Interviewer: How does a small protein satisfy the backbone hydrogen bonds of a strand while also covering the nonpolar and charged side chains around it? That is the problem at this site on the signal recognition particle protein from an Acidimicrobiales bacterium.

The target sequence, possibly a single domain, is: MLGGETHRLVHAPKAPTVVLLAGLQGSGKTTTAAKLASWFKAQGRNPMLIGADLQRPAAVEQLQTLGERIAVPVFSEATDPVSVARAALAEARSRGRDVVICDTAGRLAIDDELMAEVAEVAEVLEPHHTLLVIDAMTGQDAVNTAEAFHARLDLDAWC

The starting 64-residue minibinder is: RPITFREAVESALKRAPKADILVIETFPDRSVIYAMVDGEIIKKLIDFKNGELREYDGGEFFNN

The two are predicted to dock like this:
Amino acid sequence: MLGGETHRLVHAPKAPTVVLLAGLQGSGKTTTAAKLASWFKAQGRNPMLIGADLQRPAAVEQLQTLGERIAVPVFSEATDPVSVARAALAEARSRGRDVVICDTAGRLAIDDELMAEVAEVAEVLEPHHTLLVIDAMTGQDAVNTAEAFHARLDLDAWC
Amino acid sequence: RPITFREAVESALKRAPKADILVIETFPDRSVIYAMVDGEIIKKLIDFKNGELREYDGGEFFNN
């Protein structure tokens, strides 16, 4: 037996396509994450969901319930959002998940704490797509919320 | 004339008045607005850098 067999071609796991969802509590963000995962699965992709709304255990539980219904795994840990994001990427690579969809923290209002947490998670995930989820049924409030997020994201990303 | 991001969001709501969720993807030089109606994703393209509003067929993410 020759010792060169460990050098045979092994494809490195591809980096997954990473989708980050941001939005206020009650915007439909968690439901949207699950619908996107189902949409990717229908295209023949192999998605994984990340439950990173750790200050709201009911939100992570909701995501897990939705993931079970659509047969998409949900990754979460009782740590912190940055640690969860890092561990989830490693799990996705290990399991051959080619799409990762992260459901971040929801807040009742747009504030500096929310934007900082989203930014920290995004720094780890380096998302290919950042999606802002807005409750469209609130009329002009939906417009105001979208504008507020847009202004804060624009300052952080493109100043 | 160029439109603002606010005007683009207002236009998206007007074009999809039954939407329950808007999903907005932001890029360095544009934003794309999608509407979800009865669980169906409807894609609307809005290019805010140039102030042009463009619409694409619904149901497409991450294309363009």
């Amino acid at each position: 037996m020759l010792g060169g067999e460990t050098h045979r071609l092994v494809h490195a796991p591809k980096a997954p396509t990473v989708v980050l969802l941001a939005g206020l509590q009650g915007s439909g963000k968690t439901t949207t994450a699950a619908k996107l995962a189902s949409w990717f699965k229908a295209q023949g992709r192999n998605p994984m969901l990340i439950g990173a709304d750790l200050q709201r255990p009911a939100a992570v539980e909701q995501l897990q319930t939705l993931g079970e219904r659509i047969a998409v795994p949900v990754f979460s840990e009782a740590t912190d959002p940055v640690s969860v994001a890092r561990a989830a990427l490693a799990e996705a690579r290990s399991r051959g998940r080619d799409v990762v969809i992260c459901d971040t923290a929801g807040r009742l209002a747009i504030d500096d704490e929310l934007m900082a947490e989203v930014a920290e998670v995004a720094e780890v995930l380096e998302p290919h797509h950042t999606l802002l989820v807005i409750d469209a049924m609130t009329g002009q409030d939906a417009v105001n919320t979208a504008e507020a997020f847009h202004a804060r994201l624009d300052l952080d990303a493109w100043c | 004339r160029p439109i603002t991001f606010r005007e683009a969001v207002e236009s998206a709501l007007k074009r999809a008045p039954k939407a329950d969720i808007l999903v907005i993807e932001t890029f360095p030089d544009r934003s794309v607005i999608y509407a979800m109606v009865d669980g169906e994703i409807i894609k609307k393209l809005i290019d805010f850098k140039n102030g042009e509003l463009r619409e694409y067929d619904g149901g497409e993410f991450f294309n363009n």

Designer: All the structures and binding outcomes here come from computation, and none from measurement. The binder's first strand pairs with target Leu132, Ile134 and Ala136. Its helix lies against target Val143, Ala146 and Glu147, and two phenylalanines near its tail meet target Trp39.

Interviewer: What happens with p.Leu22Pro and p.Val23Ile in the binder's first strand, plus p.Gly39Ala in a loop?

Designer: The variant is predicted to impair binding severely, so the starting design remains the current lead. Binder Leu22 normally makes a backbone hydrogen bond with target Ile134, and Val23 rests on target Leu131, but the variant cannot be placed reliably. Proline lacks an amide hydrogen and plausibly breaks the strand pairing, though its effect is not isolated.

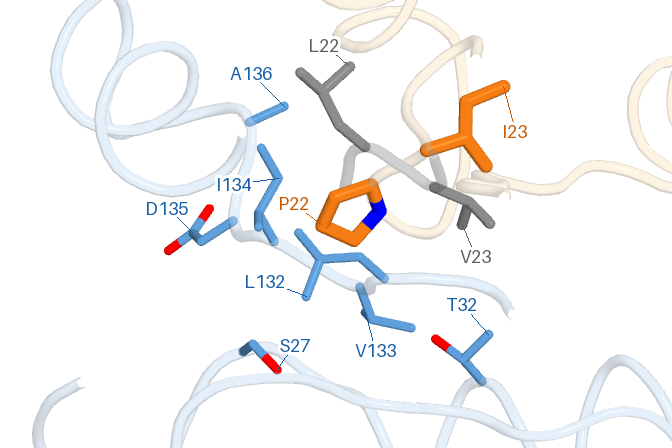
Edits p.Leu22Pro and p.Val23Ile near target Leu132, Val133 and Ile134, with old side chains gray, new ones orange and target residues blue. Dashes in these pictures mark polar contacts in a single prediction; the text counts only contacts that most of the models share.

Interviewer: And the loop edit p.Ala19Leu?

Designer: That variant is less likely to bind, by the model. Alanine only grazes target Ala136 and Met137, whereas leucine settles against Ala136. Elsewhere the binder's first strand gains packing, but its Phe62 loses target Leu131. The extra bulk may shift how the binder sits.

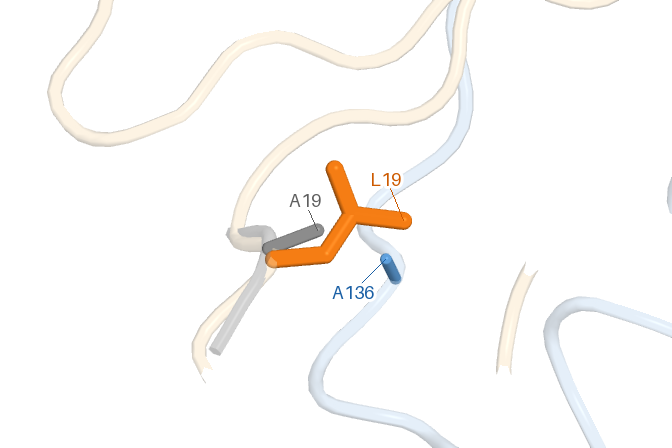
Edit p.Ala19Leu beside target Ala136.

Interviewer: What does p.Leu13Ser do in the helix?

Designer: Predicted binding is about the same, and the edit is not kept. Leucine lies against target Ala136, while the small, polar serine just brushes target Val143. That nonpolar contact seems dispensable.

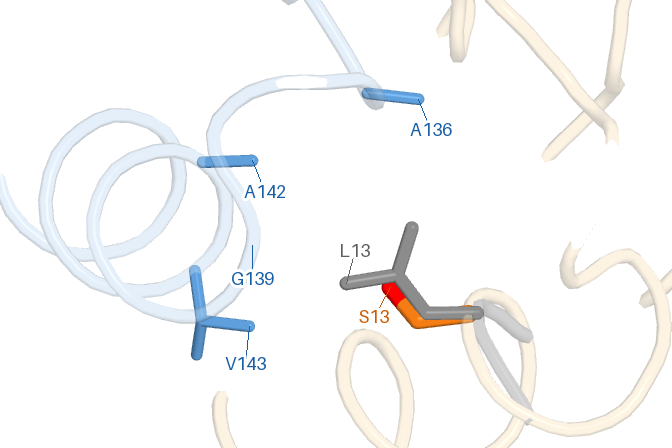
Edit p.Leu13Ser near target Ala136, Ala142 and Val143.

Interviewer: How about p.Ala19Val with the strand edits p.Ile24Leu and p.Glu25Arg?

Designer: Together they are predicted to impair binding greatly. Locally little looks amiss: valine reaches target Ala136, leucine keeps the backbone bond to target Leu132 and adds packing there, and arginine retains glutamate's contacts with target His129 and Leu131. However, binder Phe61 comes away from target Leu36 and Trp39. Uncovering that nonpolar patch could be the cost, but no single edit can be blamed.

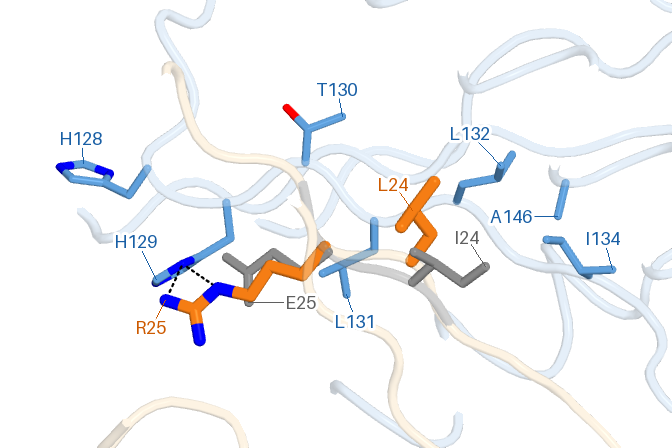
Edits p.Glu25Arg and p.Ile24Leu near target His129, Leu131 and Leu132.

Interviewer: What about p.Ile24Lys, p.Met36Tyr in the second strand and p.Phe61Tyr in the tail?

Designer: By the model, this combination is less likely to bind. Lysine preserves the backbone bond to target Leu132. Binder Tyr36 gives up methionine's contact with target Lys35, while Tyr61 keeps target Leu36 and Trp39 and adds Leu131. A charge beside the target's nonpolar Leu132 and Ile134 is one plausible penalty, although the tyrosines may contribute.

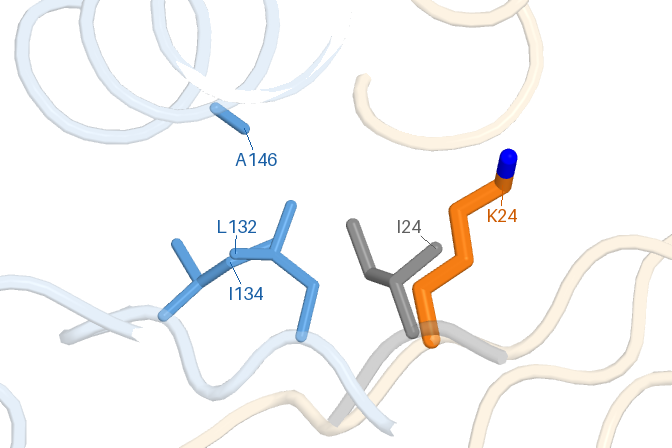
Edit p.Ile24Lys among target Leu132, Ile134 and Ala146.

Interviewer: Suppose the helix takes p.Phe5Glu and p.Arg6Ala, and the first strand p.Val23Tyr?

Designer: That is predicted to impair binding sharply, and no dependable bound arrangement emerges. In the current lead, Phe5 covers target Ala146, Glu147 and His150, and Arg6 forms a hydrogen bond to target Asn144 and a salt bridge with Glu147. The edits remove the ring and the positive charge, and would put an acid near that glutamate. Tyrosine may also crowd the space valine occupies by target Leu131. Any of these could matter.

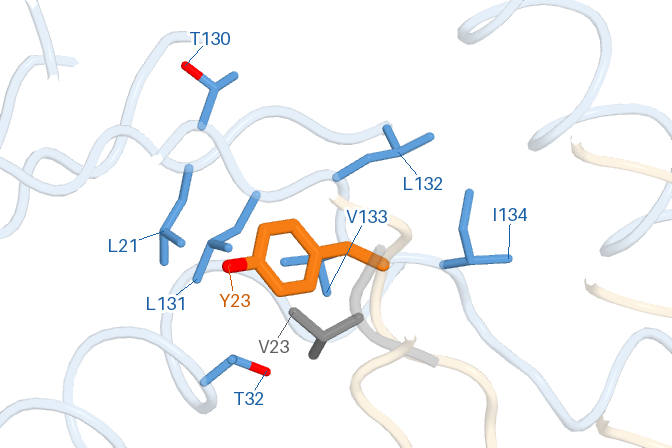
Edit p.Val23Tyr, overlaid on the earlier design's pose, near target Thr32, Leu131 and Val133.

Interviewer: And p.Glu25Asn alone?

Designer: It leaves predicted binding essentially unchanged, so the current lead stands. Like glutamate, asparagine hydrogen-bonds to target His129 and lies against His129 and Leu131, suggesting the negative charge is unnecessary. Binder Thr26 gains a hydrogen bond to the backbone of target Thr130, without evident benefit.

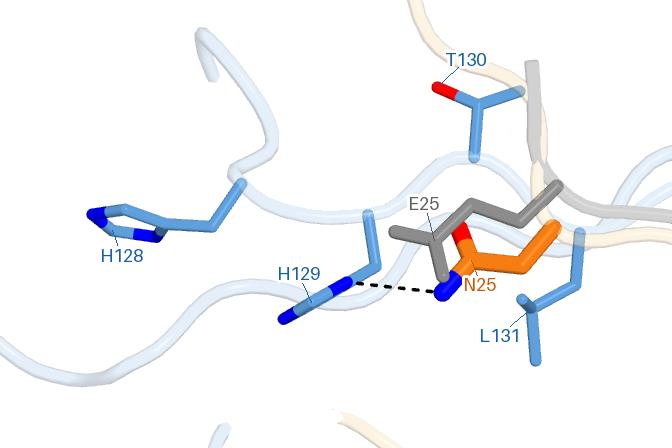
Edit p.Glu25Asn beside target His129, Thr130 and Leu131.

Interviewer: What follows from p.Leu22Tyr and p.Thr26Pro in the first strand, with p.Pro28Asp in the loop beyond?

Designer: The model makes this variant far less likely to bind. Tyrosine keeps the backbone bond to target Ile134 and adds packing against Ala136, while the other two new residues only skim the target. Binder Asp20 and Ile21 lose their packing against target Met137 and Gly28, respectively. Putting proline in the strand while removing it from the loop may distort this stretch, but the edits are not separated.

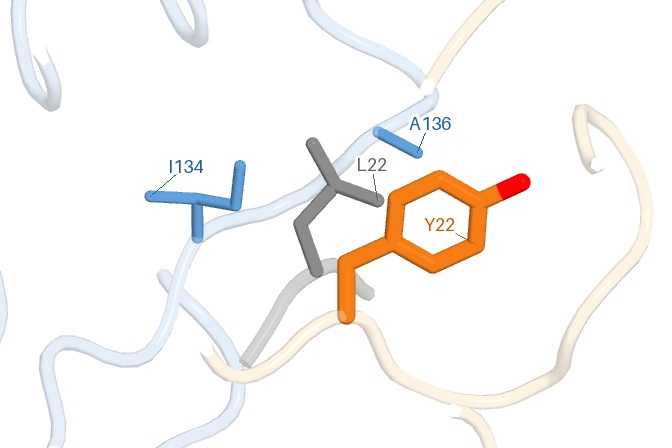
Edit p.Leu22Tyr beside target Ile134 and Ala136.

Interviewer: How do p.Leu13Phe, p.Ala19Asp and p.Leu22Phe fare?

Designer: They are predicted to impair binding substantially. Binder residue 13 moves from target Ala136 to Ala142 and Val143, and the aspartate scarcely reaches target Met137. Binder Phe22 holds the backbone bond and meets target Ala136, but its neighbour Ile21 again loses target Gly28. Two rings and a new charge may be too much around this end of the strand.

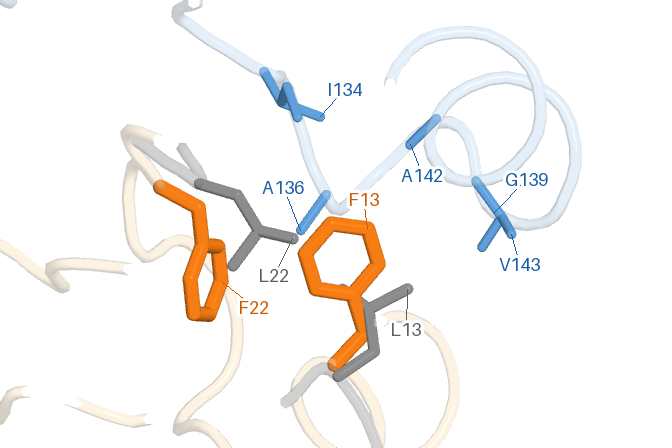
Edits p.Leu22Phe and p.Leu13Phe near target Ile134, Ala136 and Val143.

Interviewer: What about the loop edit p.Gly39Leu?

Designer: The variant is about as likely to bind, by the model, and is not carried forward. Glycine has only glancing contact with target Lys35, whereas leucine hydrogen-bonds to it through the backbone, and binder Glu40 gains a salt bridge to the same lysine. Such polar pairs compete with water, which may explain the lack of gain.

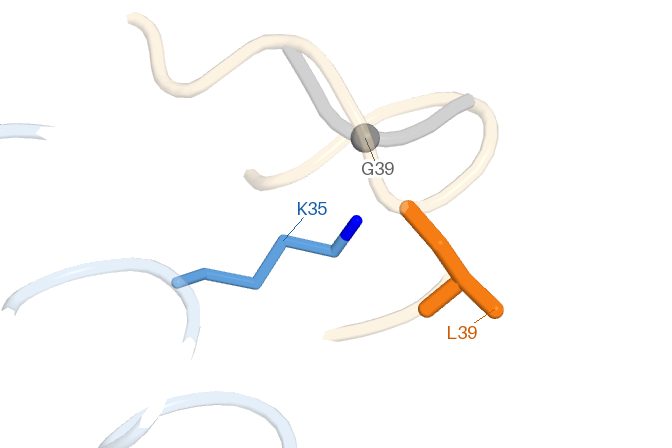
Edit p.Gly39Leu beside target Lys35.

Interviewer: And p.Asp47Gln, in the third strand?

Designer: It is predicted to improve binding greatly, and this variant becomes the current lead. Neither residue makes a lasting contact with the target. Elsewhere, binder Phe62 gains target Leu36, and binder Met36 loses target Lys35. These contacts do not explain so large a change. Glutamine generally suits strands better than aspartate and carries no charge, so an effect on the binder's fold or electrostatics is possible.

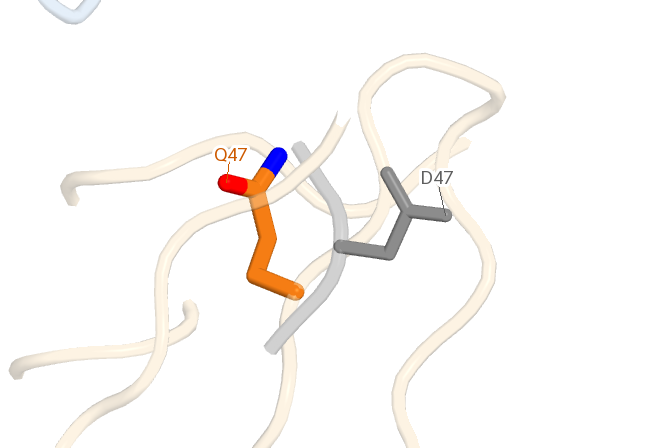
Edit p.Asp47Gln, with no target residue near enough to draw.

Interviewer: With binder Gln47 in place, what does p.Glu25Asp do?

Designer: Predicted binding holds level, so glutamate stays. The shorter acid keeps the hydrogen bond to target His129 and the packing with His129 and Leu131, and binder Phe27 now meets that histidine too. Glutamate's full length appears unnecessary.

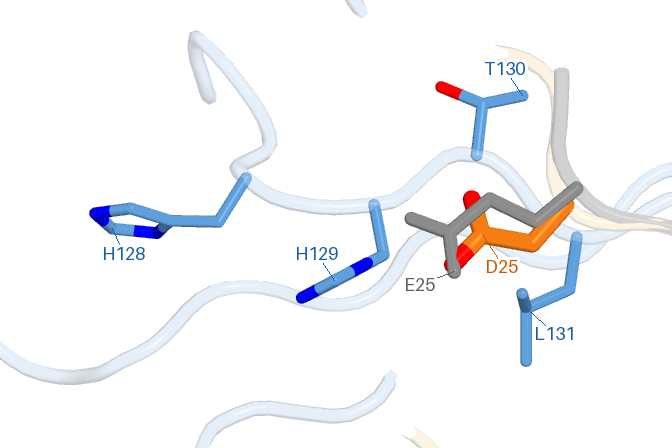
Edit p.Glu25Asp beside target His129 and Leu131.

Interviewer: What of p.Phe5Tyr with the first-strand edits p.Ile21Thr and p.Val23Ile?

Designer: They make no appreciable difference to predicted binding and are not retained. Tyrosine preserves the ring's contacts and adds a hydrogen bond to the backbone of target Ala146. Threonine loses the packing against target Gly28, while binder Ile23 reaches target Thr32 as well as Leu131. Gains and losses may cancel. Tolerance of isoleucine here also strengthens the suspicion against the earlier proline at binder position 22.

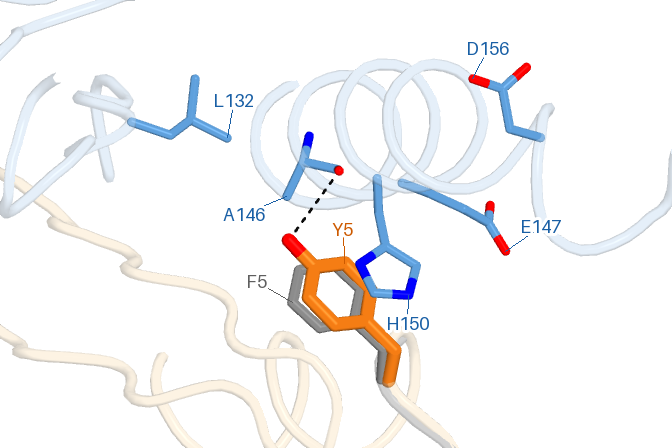
Edit p.Phe5Tyr near target Ala146, Glu147 and His150.

Interviewer: And p.Arg1Glu, at the binder's amino terminus?

Designer: By the model, binding is about equally likely, and arginine stays. Neither side chain steadily engages the target, which probably explains why reversing the charge matters so little.

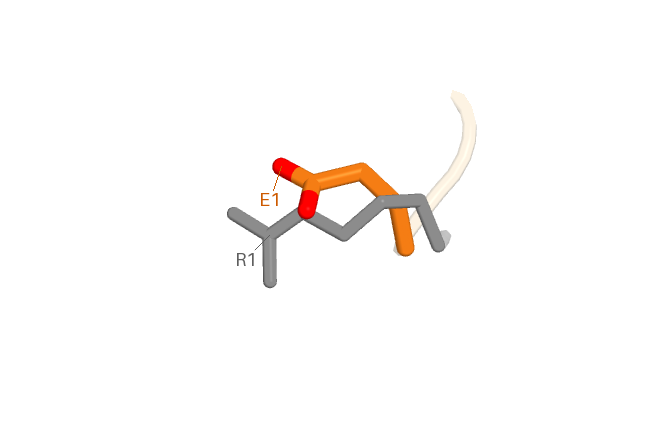
Edit p.Arg1Glu, with no target residue within drawing distance.

Interviewer: What happens when p.Leu22Tyr comes with p.Glu25Leu and the tail edit p.Glu60Gln?

Designer: Predicted binding is much the same, leaving the current lead in place. Tyrosine keeps the contacts with target Ile134 and Ala136 and adds packing against Ile134. Binder Leu25 loses the hydrogen bond to target His129 but still rests on it and Leu131, and glutamine draws closer to target Trp39. So that hydrogen bond looks optional, and the earlier loss with this tyrosine more likely involves its companion edits.

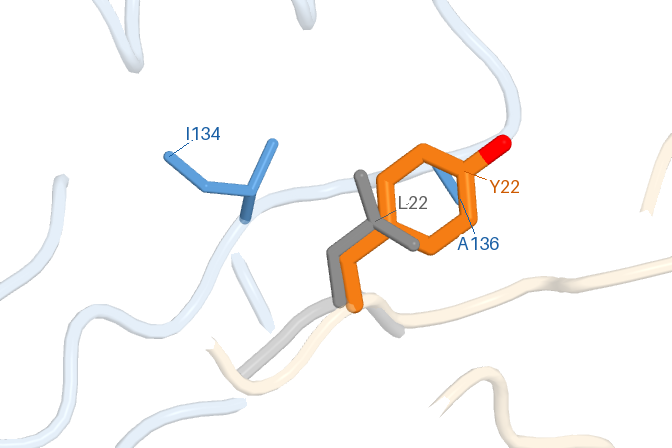
Edit p.Leu22Tyr next to target Ile134 and Ala136.

Interviewer: How about p.Ile24Phe, p.Ser31Val in the second strand and p.Phe61Trp?

Designer: This set is predicted to improve binding and becomes the current lead. Phenylalanine keeps the backbone bond to target Leu132 and adds packing against Leu132 and Ile134. Serine only brushes target His150, whereas valine lies against target Trp158. Tryptophan retains target Leu36 and Trp39 and extends to Thr32. Binder Ile3 and Lys49 also engage target Trp158. Fuller coverage of nonpolar surface is a reasonable explanation, though the credit belongs to the set.

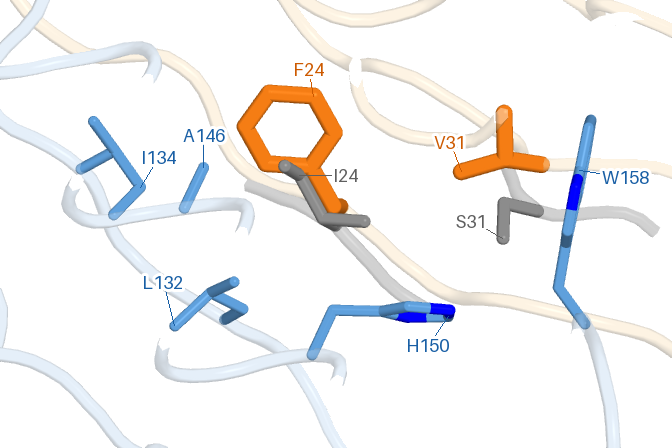
Edits p.Ile24Phe and p.Ser31Val near target Leu132, Ile134 and Trp158.

Interviewer: Which design is best overall?

Designer: The one carrying p.Asp47Gln, p.Ile24Phe, p.Ser31Val and p.Phe61Trp. By the model, it is far more likely to bind than the start, and its interface is confidently predicted.

Its sequence is: RPITFREAVESALKRAPKADILVFETFPDRVVIYAMVDGEIIKKLIQFKNGELREYDGGEWFNN

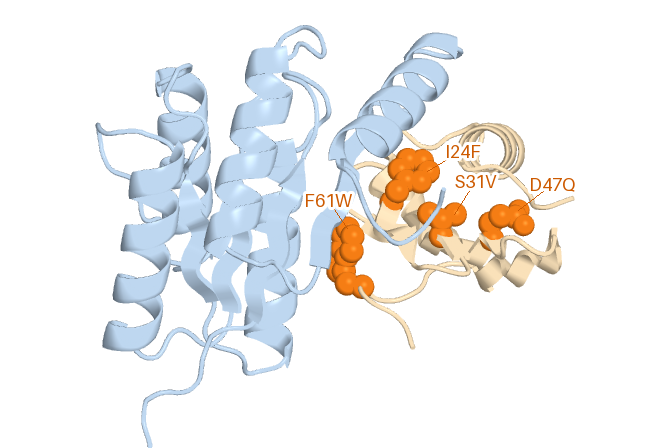
The whole final complex, with the target pale blue, the binder pale orange and side chains that differ from the start as orange spheres.

Interviewer: What does this target want from a binder?

Designer: The predictions favor a strand whose backbone, at binder positions 20, 22 and 24, pairs with target Ala136, Ile134 and Leu132. Around it they favor nonpolar coverage, achieved jointly by an aromatic at binder 24 over target Leu132 and Ile134, valine at binder 31 against target Trp158, and large rings at binder 61 and 62 around target Leu36 and Trp39. The favored helix keeps an aromatic at position 5 against target Ala146 and His150, and arginine at 6 paired with target Glu147. Away from the interface, glutamine is strongly preferred to aspartate at binder 47.

There is latitude at binder positions 1, 13 and 39, and position 25 accommodates either acid, asparagine or, in combination, leucine. The predictions discourage enlarging binder Ala19. Less certainly, because those edits come in groups, they also discourage proline in the pairing strand, a charge at binder 24, a bulky ring at 23, and stripping the helix of its aromatic and arginine.